# Designing a minibinder against a GNAT family N-acetyltransferase

The starting design was a 74-residue, three-helix minibinder that lay against a GNAT family N-acetyltransferase from Flavobacteriales. All structures and binding outcomes here were predicted by a model, and none was measured.

Target sequence: MLIGSHIFLRSVQSSDADFILALENNPANWEISGTTKPFTKEEIIAFVSEEQDIHQNNQFRFIICLNSTQQPIGTIDLFEYYKQLNRVGVGIIIAEECDRKKGYASEALQLIINYCFSELKIVHLFCNIFKDNKNSIRLFEKYGFQFNEERELFGKPVNYYELKND

Starting binder sequence: MDEELEAFAERARRRIEEIKDDFKRTGDREAFREAVDELQERLRSSGDEEYARLYYELIREARLSLLFMRRYNL

Folding the sequences together gives this model.
């Protein structure tokens, strides 16, 4: 558990299945549309029913929860962990518009940077941000992430950003 | 024997990485699932208990990884 001023981060629990299912299947939160099938409830139940281990799975999902209500409001994920390079990707989703632009993603990112550098001994964080997502660009740059190059993900151009622990 | 299991695991892991790379390029979740289903079918023919356990673990992790591969910031 990583505790901030207004939010805390915890591991996924079985009770998160409906929250994650709704988050992952909400087309309004994703630019990709068309022929993609939704995640099934069975796939989500399988995910929330297992213990996460970043060293075995190379990924780890945290649930972002409000301190005041204990309610989940989003996720912050570590993905593509490459232990030979001490490198991991970071991704954040705040589920509802009403919870955005209140500093919650900023707190979550700060907690994760500290956790990665201090506990996991990671030296290199990265993220992928769509070119037109100005809010996310500002958020990650605020915490020292620097543009590296343009890449292609999901048939679309994204900006690849990095933060190094110097 | 251990060499055969290691080669089996390496081939399966390489194929899974190809499937993940294709998804990163296309964003096509259906194609991802179909490719994993096809891989699962090819691996299920193993009669050895260690091979069966290994393929189950690899296939399960491949399916779950889809939840993380769309982690771009909104």
């Amino acid at each position: 558990m990583l505790i901030g001023s207004h939010i805390f981060l915890r591991s996924v629990q079985s009770s998160d299945a409906d929250f994650i299912l709704a988050l992952e299947n909400n087309p309004a939160n994703w630019e990709i549309s068309g022929t993609t099938k939704p995640f099934t409830k069975e796939e989500i139940i399988a995910f929330v029913s297992e213990e996460q281990d970043i060293h075995q799975n190379n990924q780890f999902r945290f649930i972002i929860c409000l301190n005041s209500t204990q309610q989940p409001i989003g996720t912050i994920d570590l993905f593509e962990y490459y232990k030979q390079l001490n490198r991991v990707g970071v991704g954040i989703i705040i589920a509802e518009e009403c919870d955005r632009k209140k500093g919650y993603a900023s707190e979550a990112l700060q907690l994760i940077i500290n956790y990665c550098f201090s506990e996991l001994k990671i030296v290199h964080l990265f993220c992928n941000i769509f070119k037109d997502n100005k809010n996310s660009i500002r958020l990650f740059e605020k915490y020292g992430f620097q543009f590296n190059e343009e890449r292609e993900l999901f048939g679309k151009p994204v900006n690849y950003y990095e933060l190094k622990n110097d | 024997m251990d060499e055969e299991l290691e080669a089996f695991a390496e081939r399966a892991r390489r194929r899974i990485e190809e499937i993940k790379d294709d998804f990163k390029r296309t964003g096509d979740r259906e194609a991802f699932r179909e490719a994993v289903d096809e891989l699962q079918e090819r691996l299920r023919s193993s009669g050895d208990e260690e091979y069966a356990r290994l393929y189950y673990e690899l296939i399960r992790e491949a399916r779950l990884s889809l939840l993380f591969m769309r982690r771009y910031n909104l």

The binder's third helix made much of the contact. Its Leu64, Leu66, Leu67 and Phe68 covered a patch around target Phe39 and Phe47, while its Arg71 formed salt bridges with target Glu24 and Asp77. Beyond that helix, a short tail reached target Asn128 and Phe140. The end of the first helix rested against target Phe154, with binder Lys24 pairing with target Glu80, and the second helix ran beside the target's loop at Lys37 and Pro38.

Each round was compared with the working design, the best one found up to that point.

## Round 1

E30R+R70Y+R71M made the binder less likely to bind, by the model, and no reliable pose emerged. Binder Glu30 had rested on target Lys37, and binder Arg70 on target Trp30. Methionine at 71 could not keep the salt bridges to target Glu24 and Asp77, a plausible cost, though the three replacements were not separated.

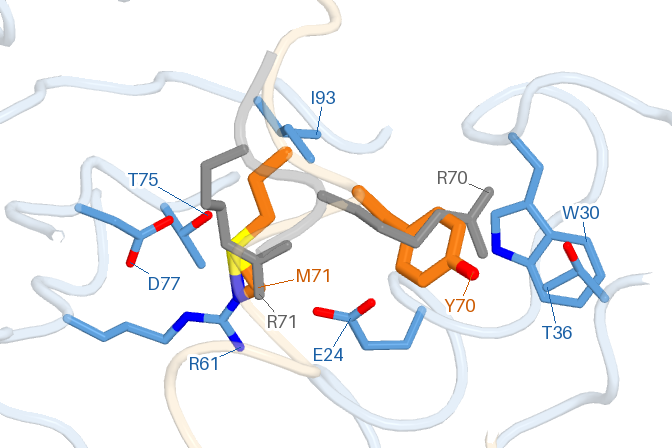
R70Y and R71M near target Glu24, Trp30 and Asp77, with old side chains in gray, new ones in orange and target residues in blue. Each close-up shows one of several predicted models, with close polar atoms joined by dashes; the text goes by what most predictions agree on, which may be fewer bonds.

## Round 2

With L64N+N73I, predicted affinity increased greatly, and this became the working design. In the third helix, Asn64 kept the contact with target Phe47 and added a hydrogen bond to target Glu50. In the tail, Asn73 had bonded to the target's backbone, whereas Ile73 settled among hydrophobic target residues, including Phe130, Leu153, Phe154 and Val158.

The backbone of binder Leu74 now paired with target Asn128, while binder Arg71 lost its bridge to target Asp77. Burying the isoleucine probably helped, but either replacement could have contributed.

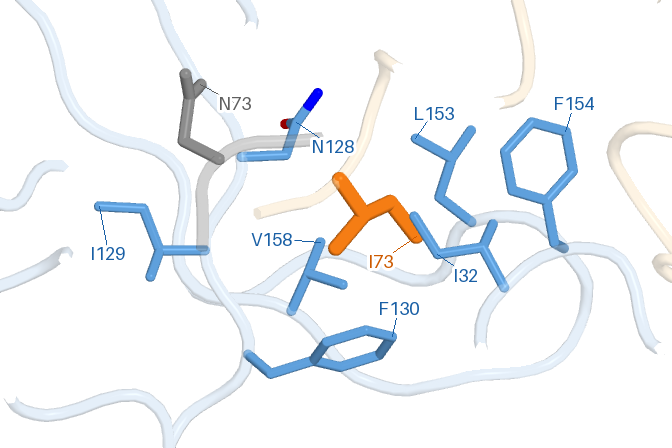
N73I among target Phe130, Leu153, Phe154 and Val158, with the old binder laid onto the new pose.

## Round 3

R60Y+R63V+I73L was expected to reduce affinity sharply, and the model could not place the binder with confidence. Binder Arg60 had touched target Glu50 and binder Arg63 had formed a salt bridge with it, so the third helix lost positive charge beside an acid. Leucine at 73 remained hydrophobic but branched differently, which may also have mattered.

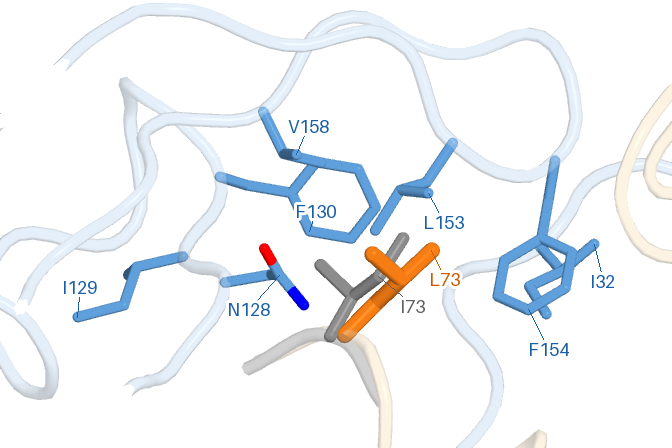
I73L beside target Phe130, Leu153, Phe154 and Val158.

## Round 4

K24R+G27L+N64Q left the binder far less likely to bind, by the model, with no dependable pose. Arginine preserved the charge facing target Glu80, and glutamine preserved the amide facing target Glu50, but both changed the geometry. Binder Gly27 had only grazed the target, and leucine may have strained its loop. The old contacts did not single out a cause.

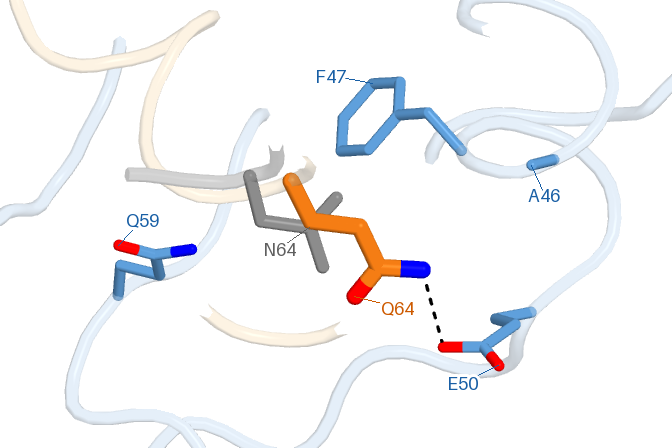
N64Q near target Ala46, Phe47 and Glu50.

## Round 5

F68S alone caused a large decrease in predicted affinity. From the third helix, Phe68 had packed against target Phe47, Gln59, Phe60, Arg61 and Asp77. Serine offered only a hydrogen bond to target Gln59, and binder Ile73 also lost touch with target Ile129. A small polar side chain apparently left too much of this site empty.

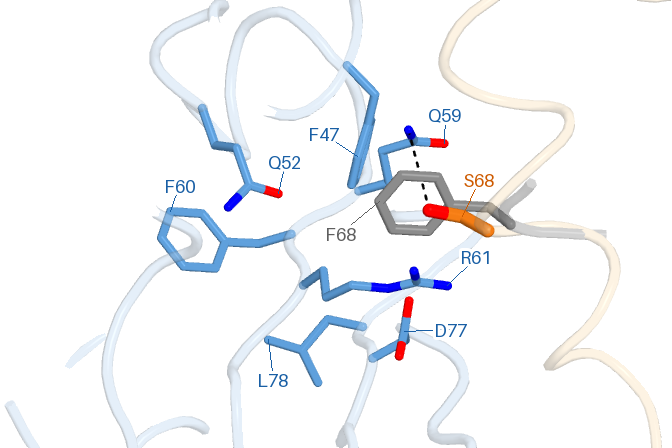
F68S beside target Phe47, Gln59, Phe60, Arg61 and Asp77.

## Round 6

Y72R was expected to reduce affinity. Like the tyrosine, this tail arginine lay against target Phe79, Glu80 and Phe154, and it even added a salt bridge to Glu80. Elsewhere, binder Asn64 lost contact with target Phe47, and binder Ile73 with target Ile129. The new ion pair may not have repaid the cost of holding a charge between aromatic rings.

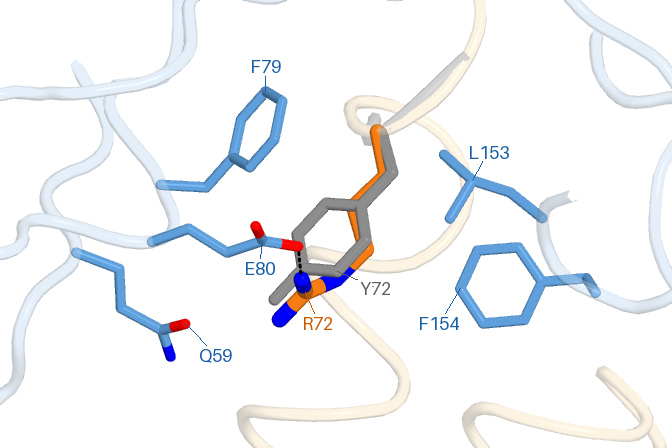
Y72R near target Phe79, Glu80 and Phe154.

## Round 7

R29M+E57K made the binder more likely to bind, by the model, and both replacements were carried forward. On the second helix, Met29 gave up the arginine's hydrogen bond to the backbone of target Lys37 and packed on target Thr36 and Phe39. On the third, Lys57 just brushed target Gln56, where glutamate had made no lasting contact. Methionine may have suited the aromatic neighbor, or the added lysine this acidic surface, but the contacts offered no clear explanation.

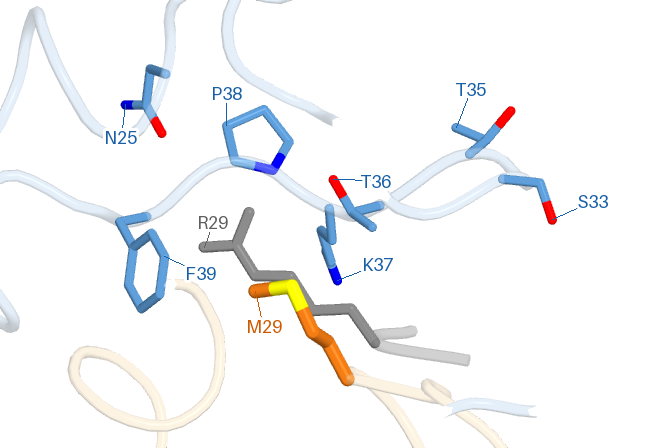
R29M beside target Thr35, Thr36, Lys37 and Phe39.

## Round 8

Predicted affinity decreased with K24V. At the end of the first helix, valine kept the backbone hydrogen bond to target Phe154 but lost the salt bridge to target Glu80 and the packing on target Leu153 and Phe154. Lysine's long aliphatic stem and charged tip both seemed useful here.

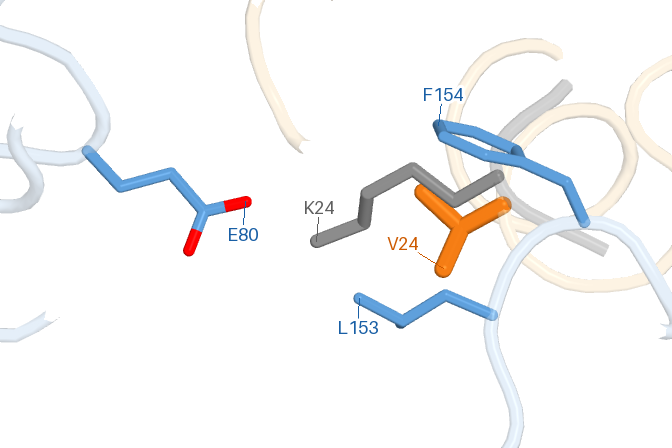
K24V near target Glu80, Leu153 and Phe154.

## Round 9

N64M+R70K+Y72M left predicted affinity about the same, and the working design stayed as it was. Binder Met64 still touched target Phe47 but lost the hydrogen bond to target Glu50. Binder Lys70 reproduced the arginine's contacts, while binder Met72 stayed on target Phe79 and Glu80 but no longer reached Phe154. The effects could have been small or could have canceled.

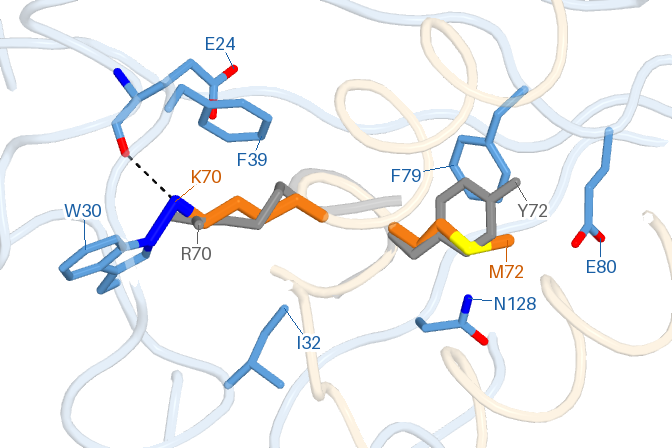
Y72M and R70K with target Glu24, Trp30, Phe39, Phe79 and Glu80.

## Round 10

After F68A+R70F, the binder was much less likely to bind, by the model, and its pose was uncertain. Alanine removed most of the side chain at 68, as serine had in round 5, which probably accounted for much of the loss. Phenylalanine at 70 also put a rigid ring beside target Trp30 and Phe39 and could not retain the arginine's bond to the backbone of target Glu24.

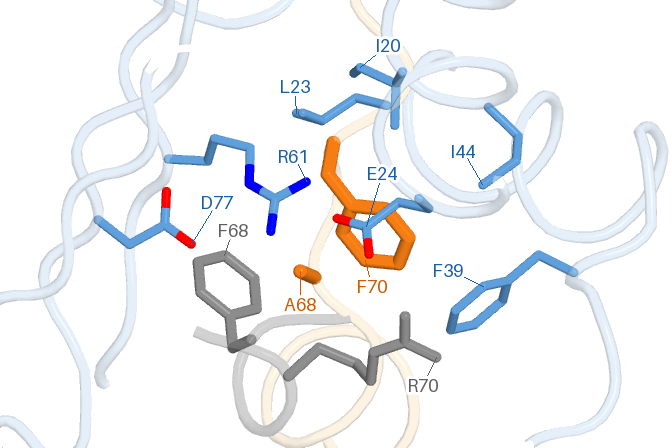
R70F and F68A near target Glu24, Phe39, Arg61 and Asp77, with the variant laid onto the earlier design's pose.

## Round 11

Y72M on its own was expected to enhance affinity, and it entered the working design. Methionine packed on target Phe79 and Phe154 and kept the backbone bond to target Asn128, while dropping the contact with target Glu80. A flexible, uncharged side chain seemed to fit between these rings better than tyrosine or arginine. By implication, the other replacements in round 9 had together offset this gain.

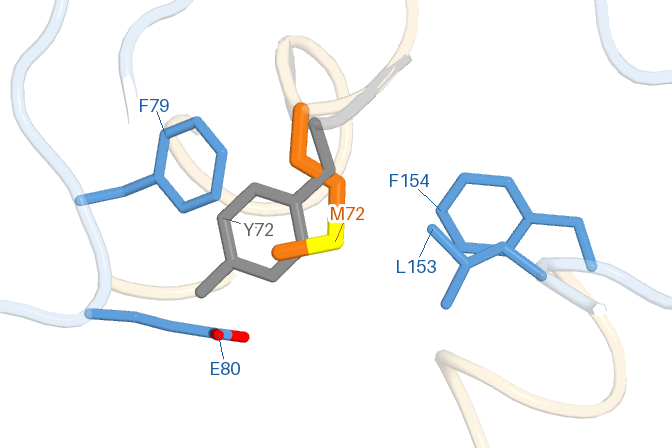
Y72M beside target Phe79, Glu80, Leu153 and Phe154.

## Round 12

With K24R+L67I+R71E, predicted affinity decreased. Binder Arg24 kept the salt bridge to target Glu80 but lost contact with target Leu153. Binder Ile67 held on to target Phe39 and Phe47 but no longer reached Glu24 or Ile44. At 71, a salt bridge with target Glu24 gave way to two neighboring negative charges. That repulsion was a likely contributor, although the packing losses could not be discounted.

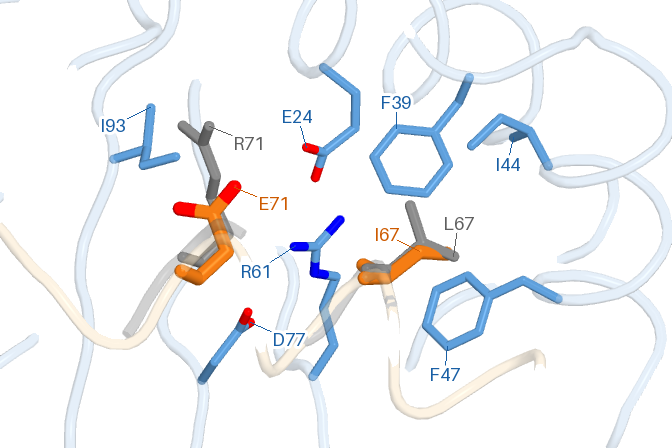
R71E and L67I among target Glu24, Phe39, Ile44 and Phe47.

## Round 13

E61Q+R70K left the binder about as likely to bind, by the model, and was not kept. Binder Gln61 sat at the edge of the interface, in only light contact with target Asn57 and Gln59. Binder Lys70 retained the bond to the backbone of target Glu24 and the packing on target Phe39, while losing Trp30.

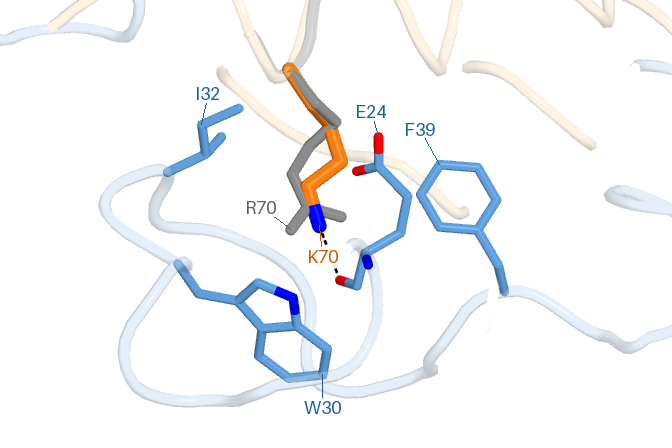
R70K near target Glu24, Trp30 and Phe39.

## Round 14

R60Y+I73W was expected to reduce affinity greatly, and no trustworthy pose resulted. Tyrosine could not maintain binder Arg60's salt bridge with target Glu50, and tryptophan may have been too large for the hydrophobic site that held Ile73. As in round 3, both positions changed at once, so their effects remained entangled.

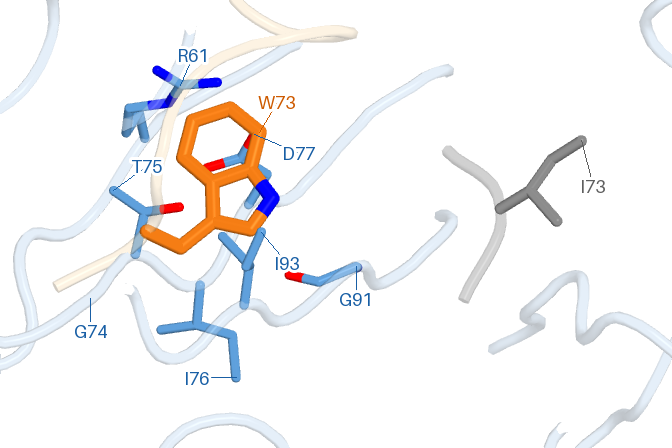
I73W near target Arg61, Asp77, Gly91 and Ile93, with the variant laid onto the earlier design's pose.

## Round 15

Predicted affinity increased with E61Q+F68I+R70A, which became the working design. Binder Ile68 reached the same target residues as phenylalanine, suggesting that the site needed hydrophobic bulk but not a ring. Binder Ala70 still packed on target Trp30 and Phe39, without the bond to target Glu24, and binder Gln61 remained peripheral. Binder Asn64 gained a hydrogen bond to the backbone of target Ala46, while a few other contacts lapsed. The helix may have seated better, but no single replacement could be credited.

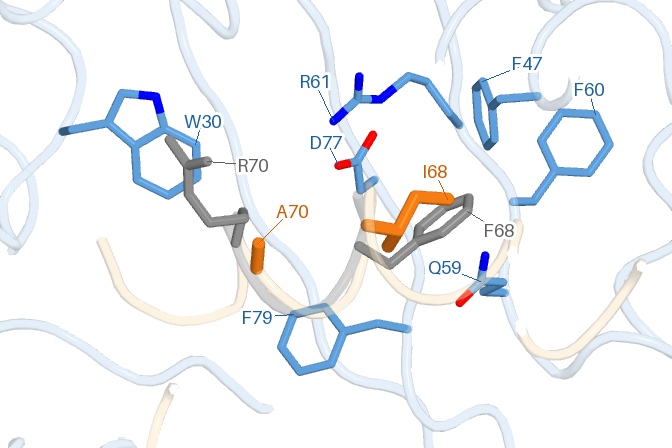
F68I and R70A with target Trp30, Phe47, Gln59, Phe60 and Arg61.

## Round 16

K24E+T26E made the binder far less likely to bind, by the model, and left its placement unresolved. Binder Thr26 had only skimmed target Phe154, whereas binder Lys24 had paired with target Glu80. Two new acids near that glutamate would probably have repelled it, in keeping with the loss seen when valine replaced the lysine.

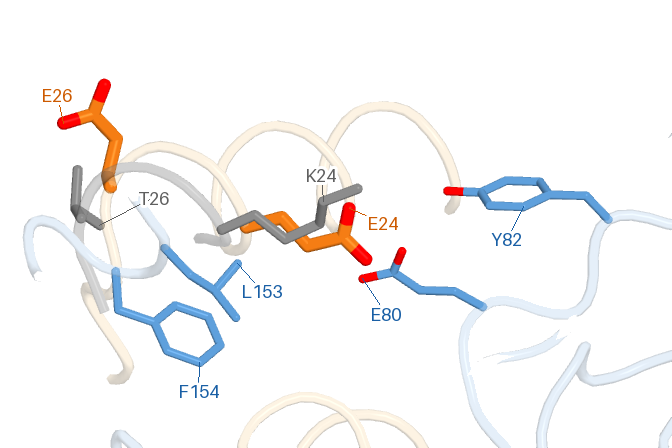
K24E and T26E near target Glu80, Leu153 and Phe154.

## Round 17

R71N alone sharply decreased predicted affinity, and the model found no convincing pose. Binder Arg71 had formed a salt bridge with target Glu24, bonded to the backbone of target Asn29 and packed on target Trp30. Short, neutral asparagine presumably lacked the reach and charge to take over.

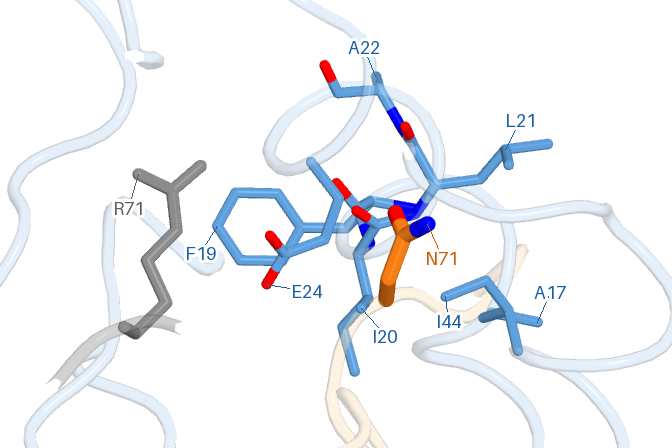
R71N near target Ile20, Glu24 and Ile44, with the variant laid onto the earlier design's pose.

## Round 18

E6R+M69L+R71N was expected to reduce affinity substantially, again without a reliable pose. Binder Glu6 had made no persistent target contact, and binder Met69 had only brushed target Gln59 and Phe154. R71N had caused a large loss by itself, and these peripheral replacements did not rescue it.

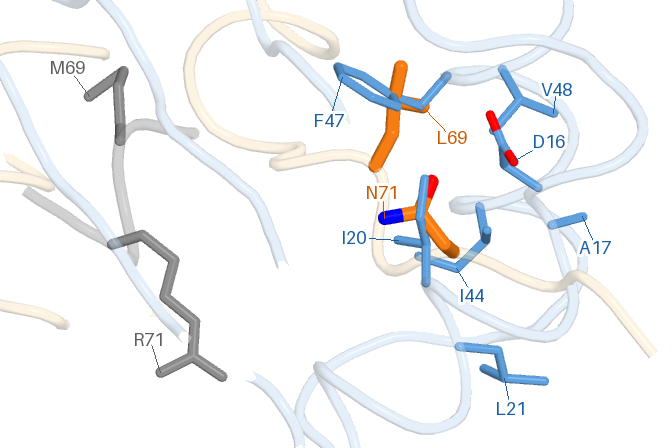
R71N and M69L near target Ile20, Ile44 and Phe47, with the variant laid onto the earlier design's pose.

## What the predictions favor

The best design came from round 15 and carried R29M+E57K+E61Q+L64N+F68I+R70A+Y72M+N73I. Its interface was predicted with confidence, and by the model it was far more likely to bind than the starting design.

Final binder sequence: MDEELEAFAERARRRIEEIKDDFKRTGDMEAFREAVDELQERLRSSGDEEYARLYYKLIRQARNSLLIMARMIL

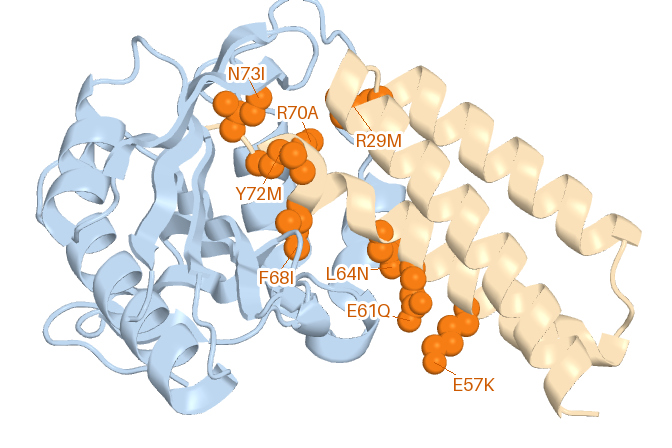
The whole final complex, with the target in pale blue, the binder in pale orange and the side chains that differ from the start as orange spheres.

The predictions favored a hydrophobic third helix and tail, flanked by positive charges. Binder Leu66 and Leu67 covered target Phe39, and position 68 needed a sizable nonpolar side chain, isoleucine or phenylalanine, beside target Phe47. In the tail, methionine was preferred at 72, between target Phe79 and Phe154. Ile73 filled the site around target Phe130, Leu153 and Val158, while the backbone of binder Leu74 paired with target Asn128 and Phe130.

Among the charges, single replacements supported binder Arg71 opposite target Glu24 and binder Lys24 opposite target Glu80. Binder Arg60 and Asn64 at target Glu50, and binder Met29 at target Phe39, also belonged to the best design, but were only ever changed in combination. Binder position 70 accommodated arginine, lysine or alanine.

The model disfavored small side chains at binder position 68, arginine at 72, and loss of the positive charge at 24 or 71. Aromatic residues at 60, 70 or 73 appeared only in combinations with lower predicted affinity, so the case for avoiding them was less direct.